The binder, a nanobody, covers a stretch of β-strands and adjoining loops on an ethanolamine utilization protein from Hypocreomycetidae. This surface mixes aromatic and aliphatic side chains with charged groups, mostly acidic, and exposed backbone.

The target sequence is: MPFTHKSQAVSKNQPAMDGSTNAFGGDVVSTSDVGSSNPISAGFFRIEKGEPCVFTYEFDEAKYFTEGQCQVEDETGAKVVAKAGDVMLFTKGSTISFSTDTYALAFFCDQRAKL

The starting nanobody sequence is: DVQLVESGGGLVQAGGSLRLSCAASGFTLGSIRNYWGRQAPGKGREWVSDIFGKGNVKYYASSVKGRFTISRDNAKNTLYLQMNNLKPEDTALYYCVKVTNVTEFSQEKVWGQGTQVTVSS

This is the structural model for those sequences.
């Protein structure tokens, strides 16, 4: 299959993360669906004001921030505020904290099978 | 068998201080994410303060920022919450939580039994 098209995907693909009251995310497309041995999975992540969303990566991920702003801090204390238009790359083995005083929305692409 | 045991709660006058402890067993606190939560009578659970990473990155709910301080002592495998300038609205059962990612979109939490803090006016 040469490509997959999901129109208006952002509005329908932000389910609540289990165990969180303020973080949302889900896959929209994945090469798992076509049997890739090294799949990528992409979708949207949203976070609202509240507890930080802390995640330890077992895969590489790129994020493109489309709305709002997000404090992004690694486990050593290095930090940035990612804003709309920003791209960030997170590597396997890193632990990253995401938090915001307002909200943030990002598109992600992960090197992992669909969840 | 993972266990978290809180202590240090009690009755204190408004404006007073308490230091809560959470002894962990069955796992090493290390640099993993741990947090303090609380539950006031008749209310839902509220996240209070968080710590993670080798640099001990710390976060606080706006209601406690500037009054509470989270810390951990890896040699004792113990998490702490120093609570200063306590108010009656801080009255709650305080518990510590170990957080583990199950998937990118889900987390598993292990809860302690809690220690009661009561702040009288």

All structures and binding effects described here are computed, and none has been measured. Residues are numbered sequentially along each chain, not by an antibody scheme. Mutations are always in the binder, and each design is made from, and compared with, the best so far, called the parent.

The first design carries F105L in CDR3, where the phenylalanine lies against target M17, G25, G26, D27, F108 and L115. Predicted affinity is lower. The model cannot place this variant reliably, but leucine plausibly fills less of the space occupied by the ring.

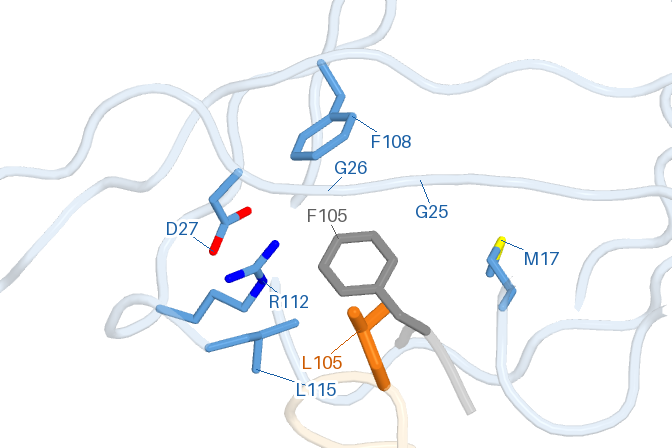
F105L near target M17, F108 and L115, with the old side chain gray, the new one orange and target residues blue. Throughout, dashed lines are the polar contacts of just the one model drawn; the text counts only contacts that most of the models share.

E104R reverses the charge of a CDR3 glutamate that touches target F55 and F59 and pairs with R112, close to the acidic E61 and D110. The modelled interaction gets stronger, and this design becomes the parent. Arginine forms salt bridges with E61 and D110. Relief of repulsion between acids probably outweighs its new proximity to the target's positive K63 and R112.

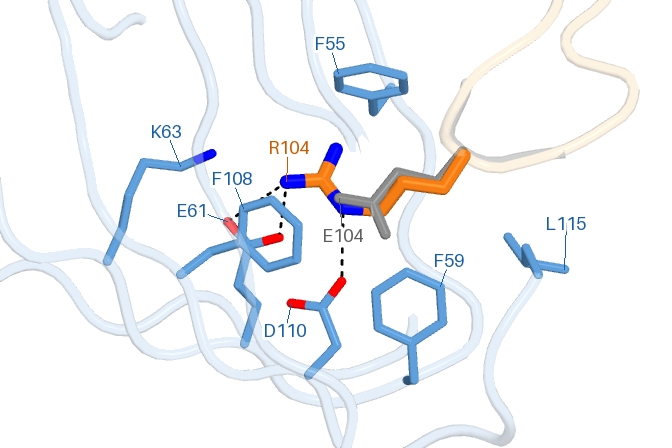
E104R among target F55, F59, E61, K63 and D110.

In CDR1, R33Y replaces an arginine that forms a salt bridge with target E51 and rests on V54. This design is far less likely to bind, by the model. No dependable pose emerges, although losing the charge that complements E51 is a reasonable explanation.

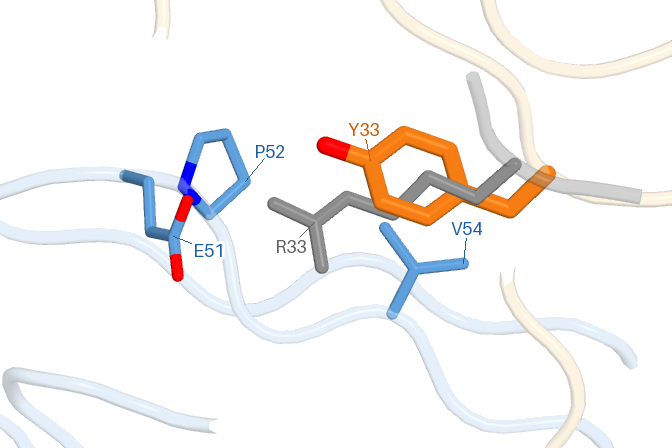
R33Y beside target E51, P52 and V54.

N56Q+K109Y alters a CDR2 asparagine hydrogen-bonded to the backbone of target T76, and a CDR3 lysine that bonds to the backbone of target G19 and pairs with E51. Predicted affinity is much lower. The variant's placement is uncertain. Loss of the lysine's polar contacts may contribute, but the effects of the two mutations cannot be separated.

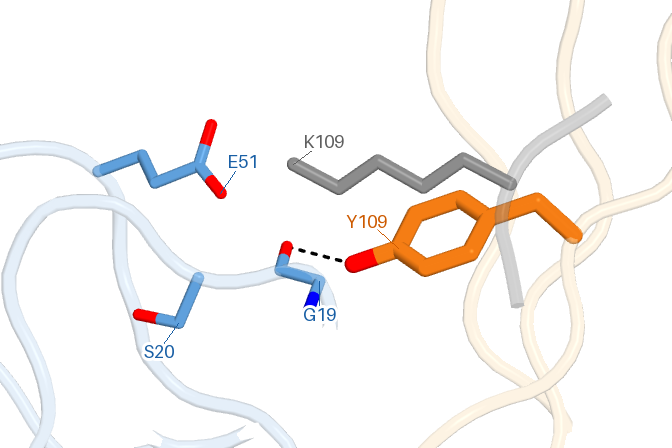
K109Y with target G19, S20 and E51.

Q107F changes a CDR3 glutamine whose contact with the target is a main-chain hydrogen bond to D18. The design is predicted to bind far better and takes over as parent. Phenylalanine keeps that bond and settles against target M17, G19, S20, C53 and F55. The ring probably buries a largely nonpolar patch that glutamine leaves unused.

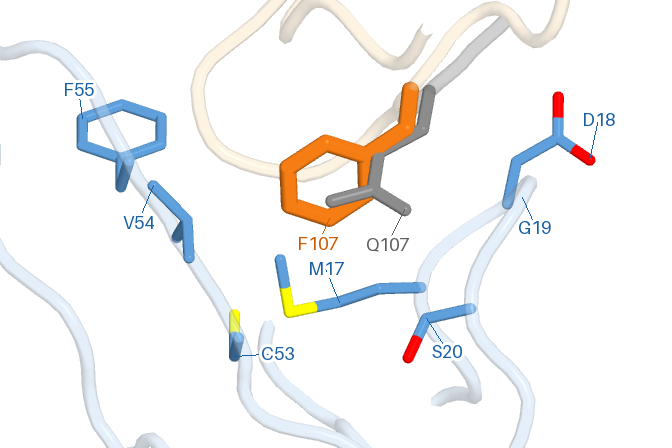
Q107F among target M17, D18, G19, S20, C53 and F55.

N101T+R104N changes two CDR3 residues: N101 touches target F55 and bonds to the T56 backbone, while R104 pairs with target E61 and D110. The modelled interaction gets weaker. Threonine retains the F55 contact without the backbone bond, and asparagine trades the salt bridges for a hydrogen bond to D110. Either loss could account for the result.

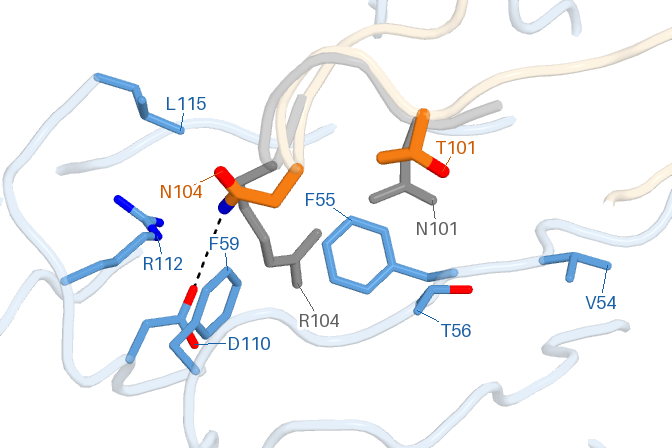
N101T+R104N with target F55, T56, F59, D110 and R112.

T103I acts on a CDR3 threonine that only grazes target F55 and L115. It is predicted to be damaging. Isoleucine engages them no more closely, and binder S106 gains a hydrogen bond to target D18, so the contacts do not explain the decline.

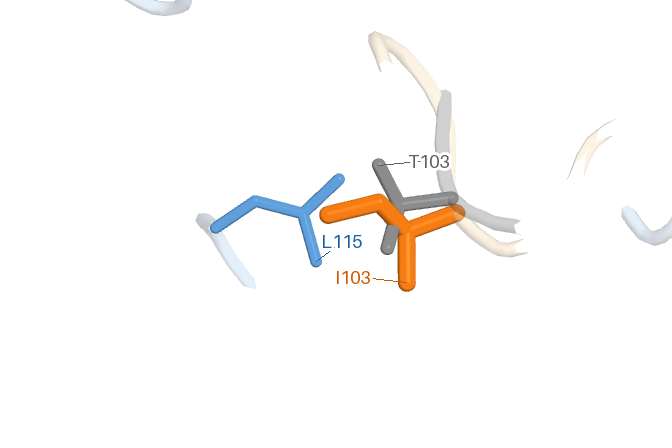
T103I beside target L115.

In CDR2, Y59K replaces a tyrosine that leans on target P52 and hydrogen-bonds to E73 and S97. Predicted affinity is lower. Lysine still meets P52 and forms a salt bridge with E73, but the S97 bond disappears, as does some packing by binder W47, D50 and F52. A flexible charged chain seems a poor substitute for a rigid ring that positions a hydroxyl.

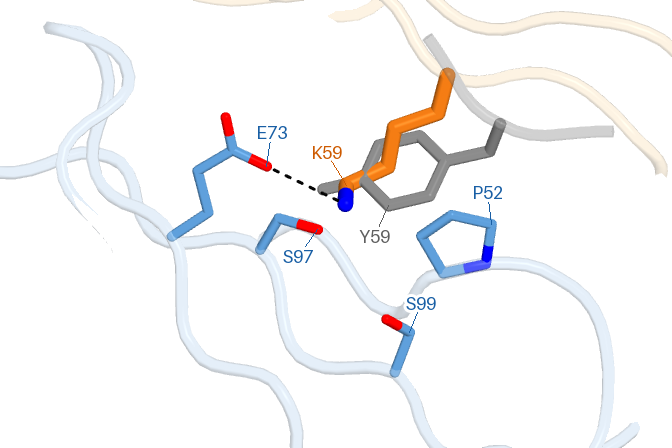
Y59K with target P52, E73, S97 and S99.

F107I puts a branched aliphatic side chain in place of the ring lying against target M17, G19, S20, C53 and F55. The design is predicted to bind worse. Isoleucine holds the main-chain bond to target D18 but packs only against G19 and S20, suggesting that hydrophobicity is insufficient without the ring's reach and shape.

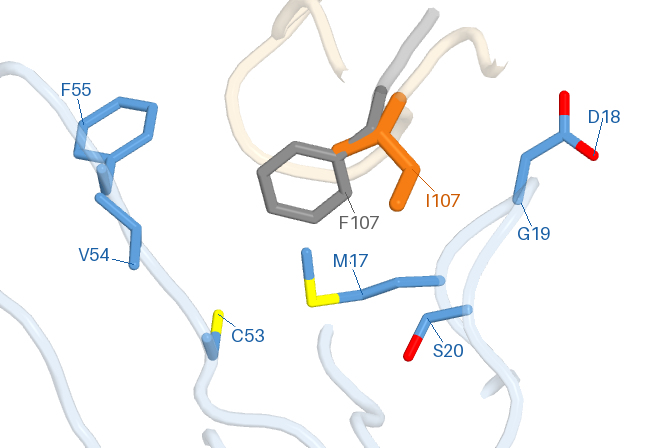
F107I among target M17, G19, S20, C53 and F55.

R33D places an acid where arginine pairs with target E51 and touches V54. The modelled interaction gets much weaker. Aspartate keeps the V54 contact but loses the salt bridge, and probably repels E51. Binder Y35 and K109 pick up contacts with that glutamate, evidently without compensating.

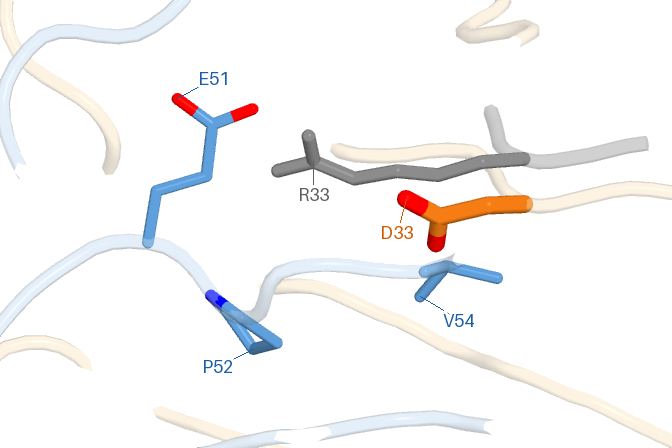
R33D near target E51, P52 and V54.

F52R changes a CDR2 phenylalanine set among target V54, D74, E75, T95, I96 and S97. It is predicted to be severely damaging. The model finds no trustworthy arrangement of the complex. Despite the nearby acids, this site appears to suit a flat nonpolar ring better than a positive charge.

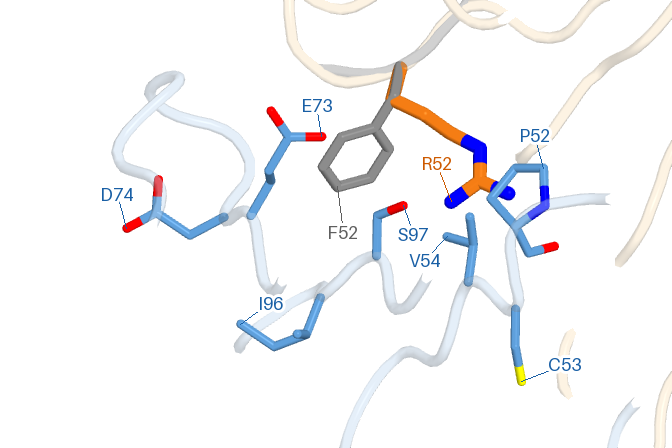
F52R laid onto the parent's pose, with target V54, E73, D74, I96 and S97.

F105L+K109H combines replacement of the ring that spans target M17, G25 to D27, F108, R112 and L115 with a change to the lysine bonded to the target's G19 backbone. By the model, the design is less likely to bind. Histidine preserves that bond, whereas leucine's packing shrinks to G25, G26 and L115. This agrees with the earlier result for F105L alone, although K109H may also contribute.

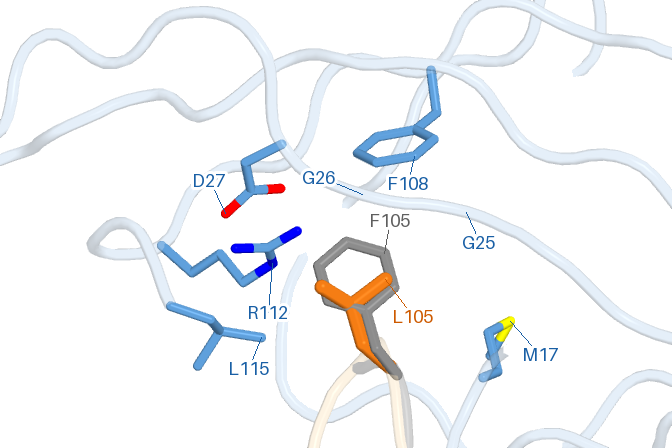
F105L among target M17, G25, G26, D27, F108 and L115.

S106R lengthens a CDR3 residue that scarcely reaches target D18. The mutation is predicted to be tolerated, with no clear gain, and is not carried forward. Arginine lies against D18 without forming a salt bridge, which suggests that this side chain matters little to the interface.

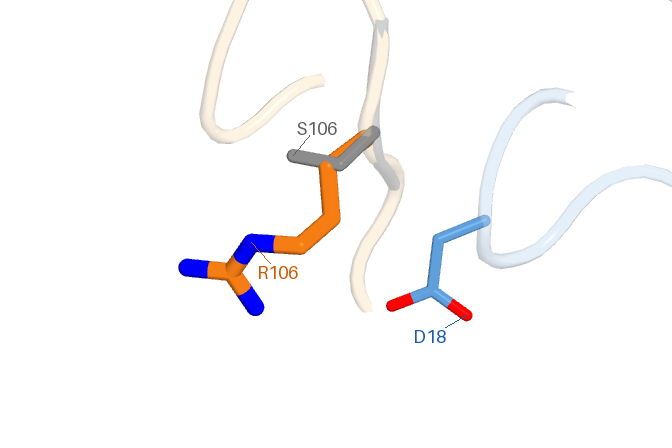
S106R beside target D18.

V57I+N101Q enlarges a CDR2 valine touching target E73 and the CDR3 asparagine that meets target F55 and the T56 backbone. Predicted affinity is higher, and both mutations join E104R and Q107F in the parent. Isoleucine extends to target E75 and G77, glutamine keeps the asparagine's contacts, and binder K109 regains its salt bridge with target E51. The added packing may help, but neither mutation is tested alone.

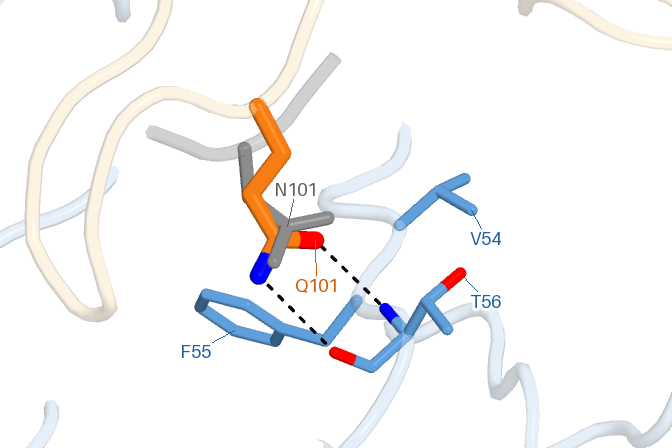
N101Q with target V54, F55 and T56.

G55N+T103N alters a CDR2 glycine with no persistent target contact and the threonine that brushes target L115. Predicted affinity is essentially unchanged, so the parent stays. N55 bonds to the backbone of target E75 and N103 rests on L115, while binder F52 and I57 lose some packing. These gains and losses may cancel.

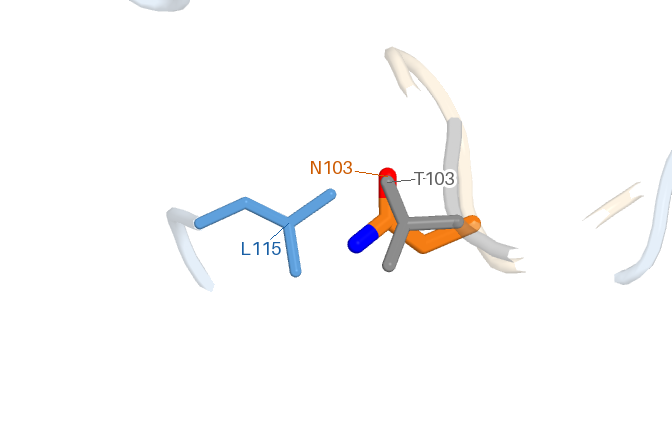
T103N next to target L115.

F107H exchanges the phenyl ring, which in this parent contacts target M17, G19 and C53, for an imidazole. The design is predicted to bind worse. Histidine keeps the main-chain bond to target D18 and adds a hydrogen bond to the V54 backbone, but gives up the packing. Taken with glutamine and isoleucine, it points to a preference for a large nonpolar ring.

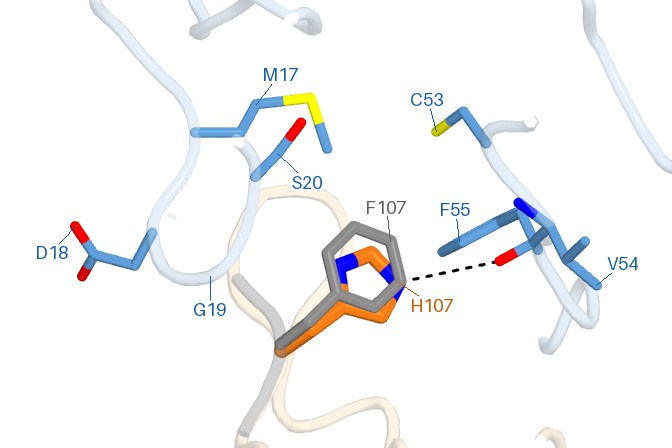
F107H among target M17, G19, C53, V54 and F55.

R104H replaces the arginine that pairs with target E61 and D110 and lies along F55, F59, R112 and L115. The modelled interaction is about as strong as before, and arginine is retained. Histidine hydrogen-bonds to E61 and sits against target F55, Y57 and F59. The salt bridges therefore seem replaceable, and much of the predicted benefit of E104R may come from removing the acid.

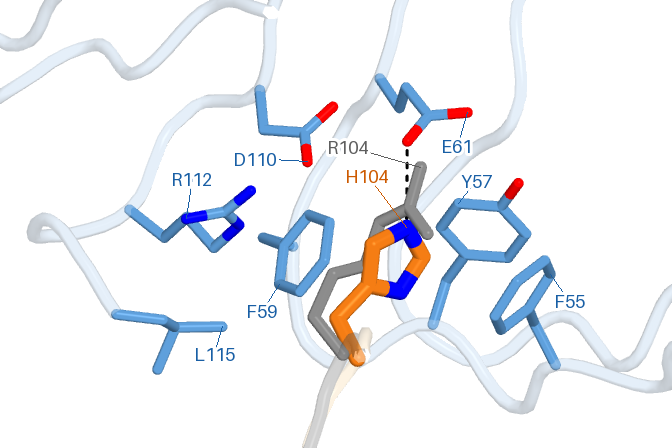
R104H with target F55, Y57, F59, E61 and D110.

R33F substitutes a nonpolar ring for the arginine that pairs with target E51, bonds to the P52 backbone and touches V54. Predicted affinity is lower. Of those contacts, only the one with V54 survives. Like tyrosine and aspartate, phenylalanine offers E51 no positive partner, which is the likely common cause.

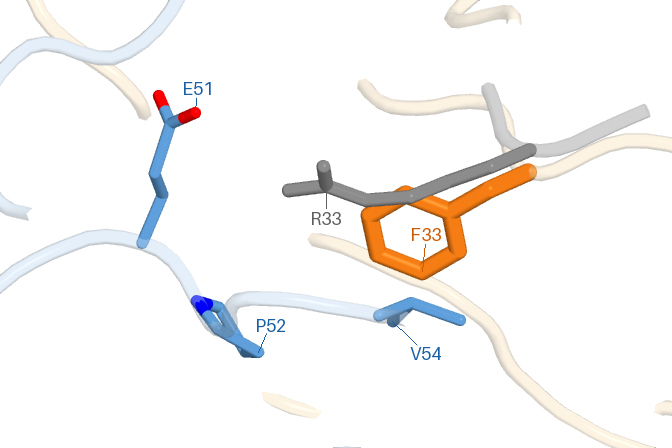
R33F beside target E51, P52 and V54.

The best design overall is V57I+N101Q+E104R+Q107F, which has a confidently modelled interface and is predicted to bind far better than the starting nanobody.

Its sequence is: DVQLVESGGGLVQAGGSLRLSCAASGFTLGSIRNYWGRQAPGKGREWVSDIFGKGNIKYYASSVKGRFTISRDNAKNTLYLQMNNLKPEDTALYYCVKVTQVTRFSFEKVWGQGTQVTVSS

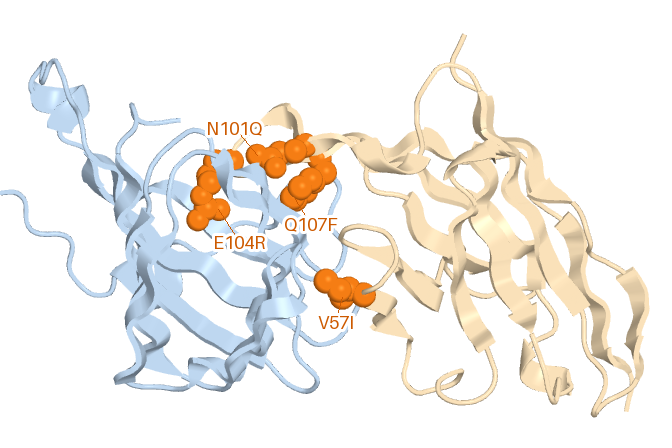
The final complex, with the target pale blue, the binder pale orange and the side chains that differ from the start as orange spheres.

The predictions favor a binder that meets this target with aromatic rings and carefully placed charges. In CDR3, F107 covers target M17, G19 and C53, and F105 covers target G25 to D27, F108 and L115, while both bond through their main chains to target D18. In CDR2, F52 packs between target V54 and the strand bearing T95 to S97, and Y59 supplies hydrogen bonds to target E73 and S97. Framework W47 also rests on target G50 to P52, although its contribution is untested.

Binder position 33 is best served by arginine facing target E51. Position 104 favors a non-acidic side chain able to engage target E61 and pack against the neighboring rings, with arginine and histidine faring similarly. Binder I57 and Q101 are favored as a pair, and position 106 accepts either serine or arginine. The model argues against acids at 33 or 104, aromatic replacements for R33, smaller side chains at 105 or 107, positive residues in place of the rings at 52 and 59, isoleucine at 103, and N56Q+K109Y. On this surface, a new hydrogen bond or salt bridge is not predicted to repay the loss of a well-seated phenylalanine or tyrosine.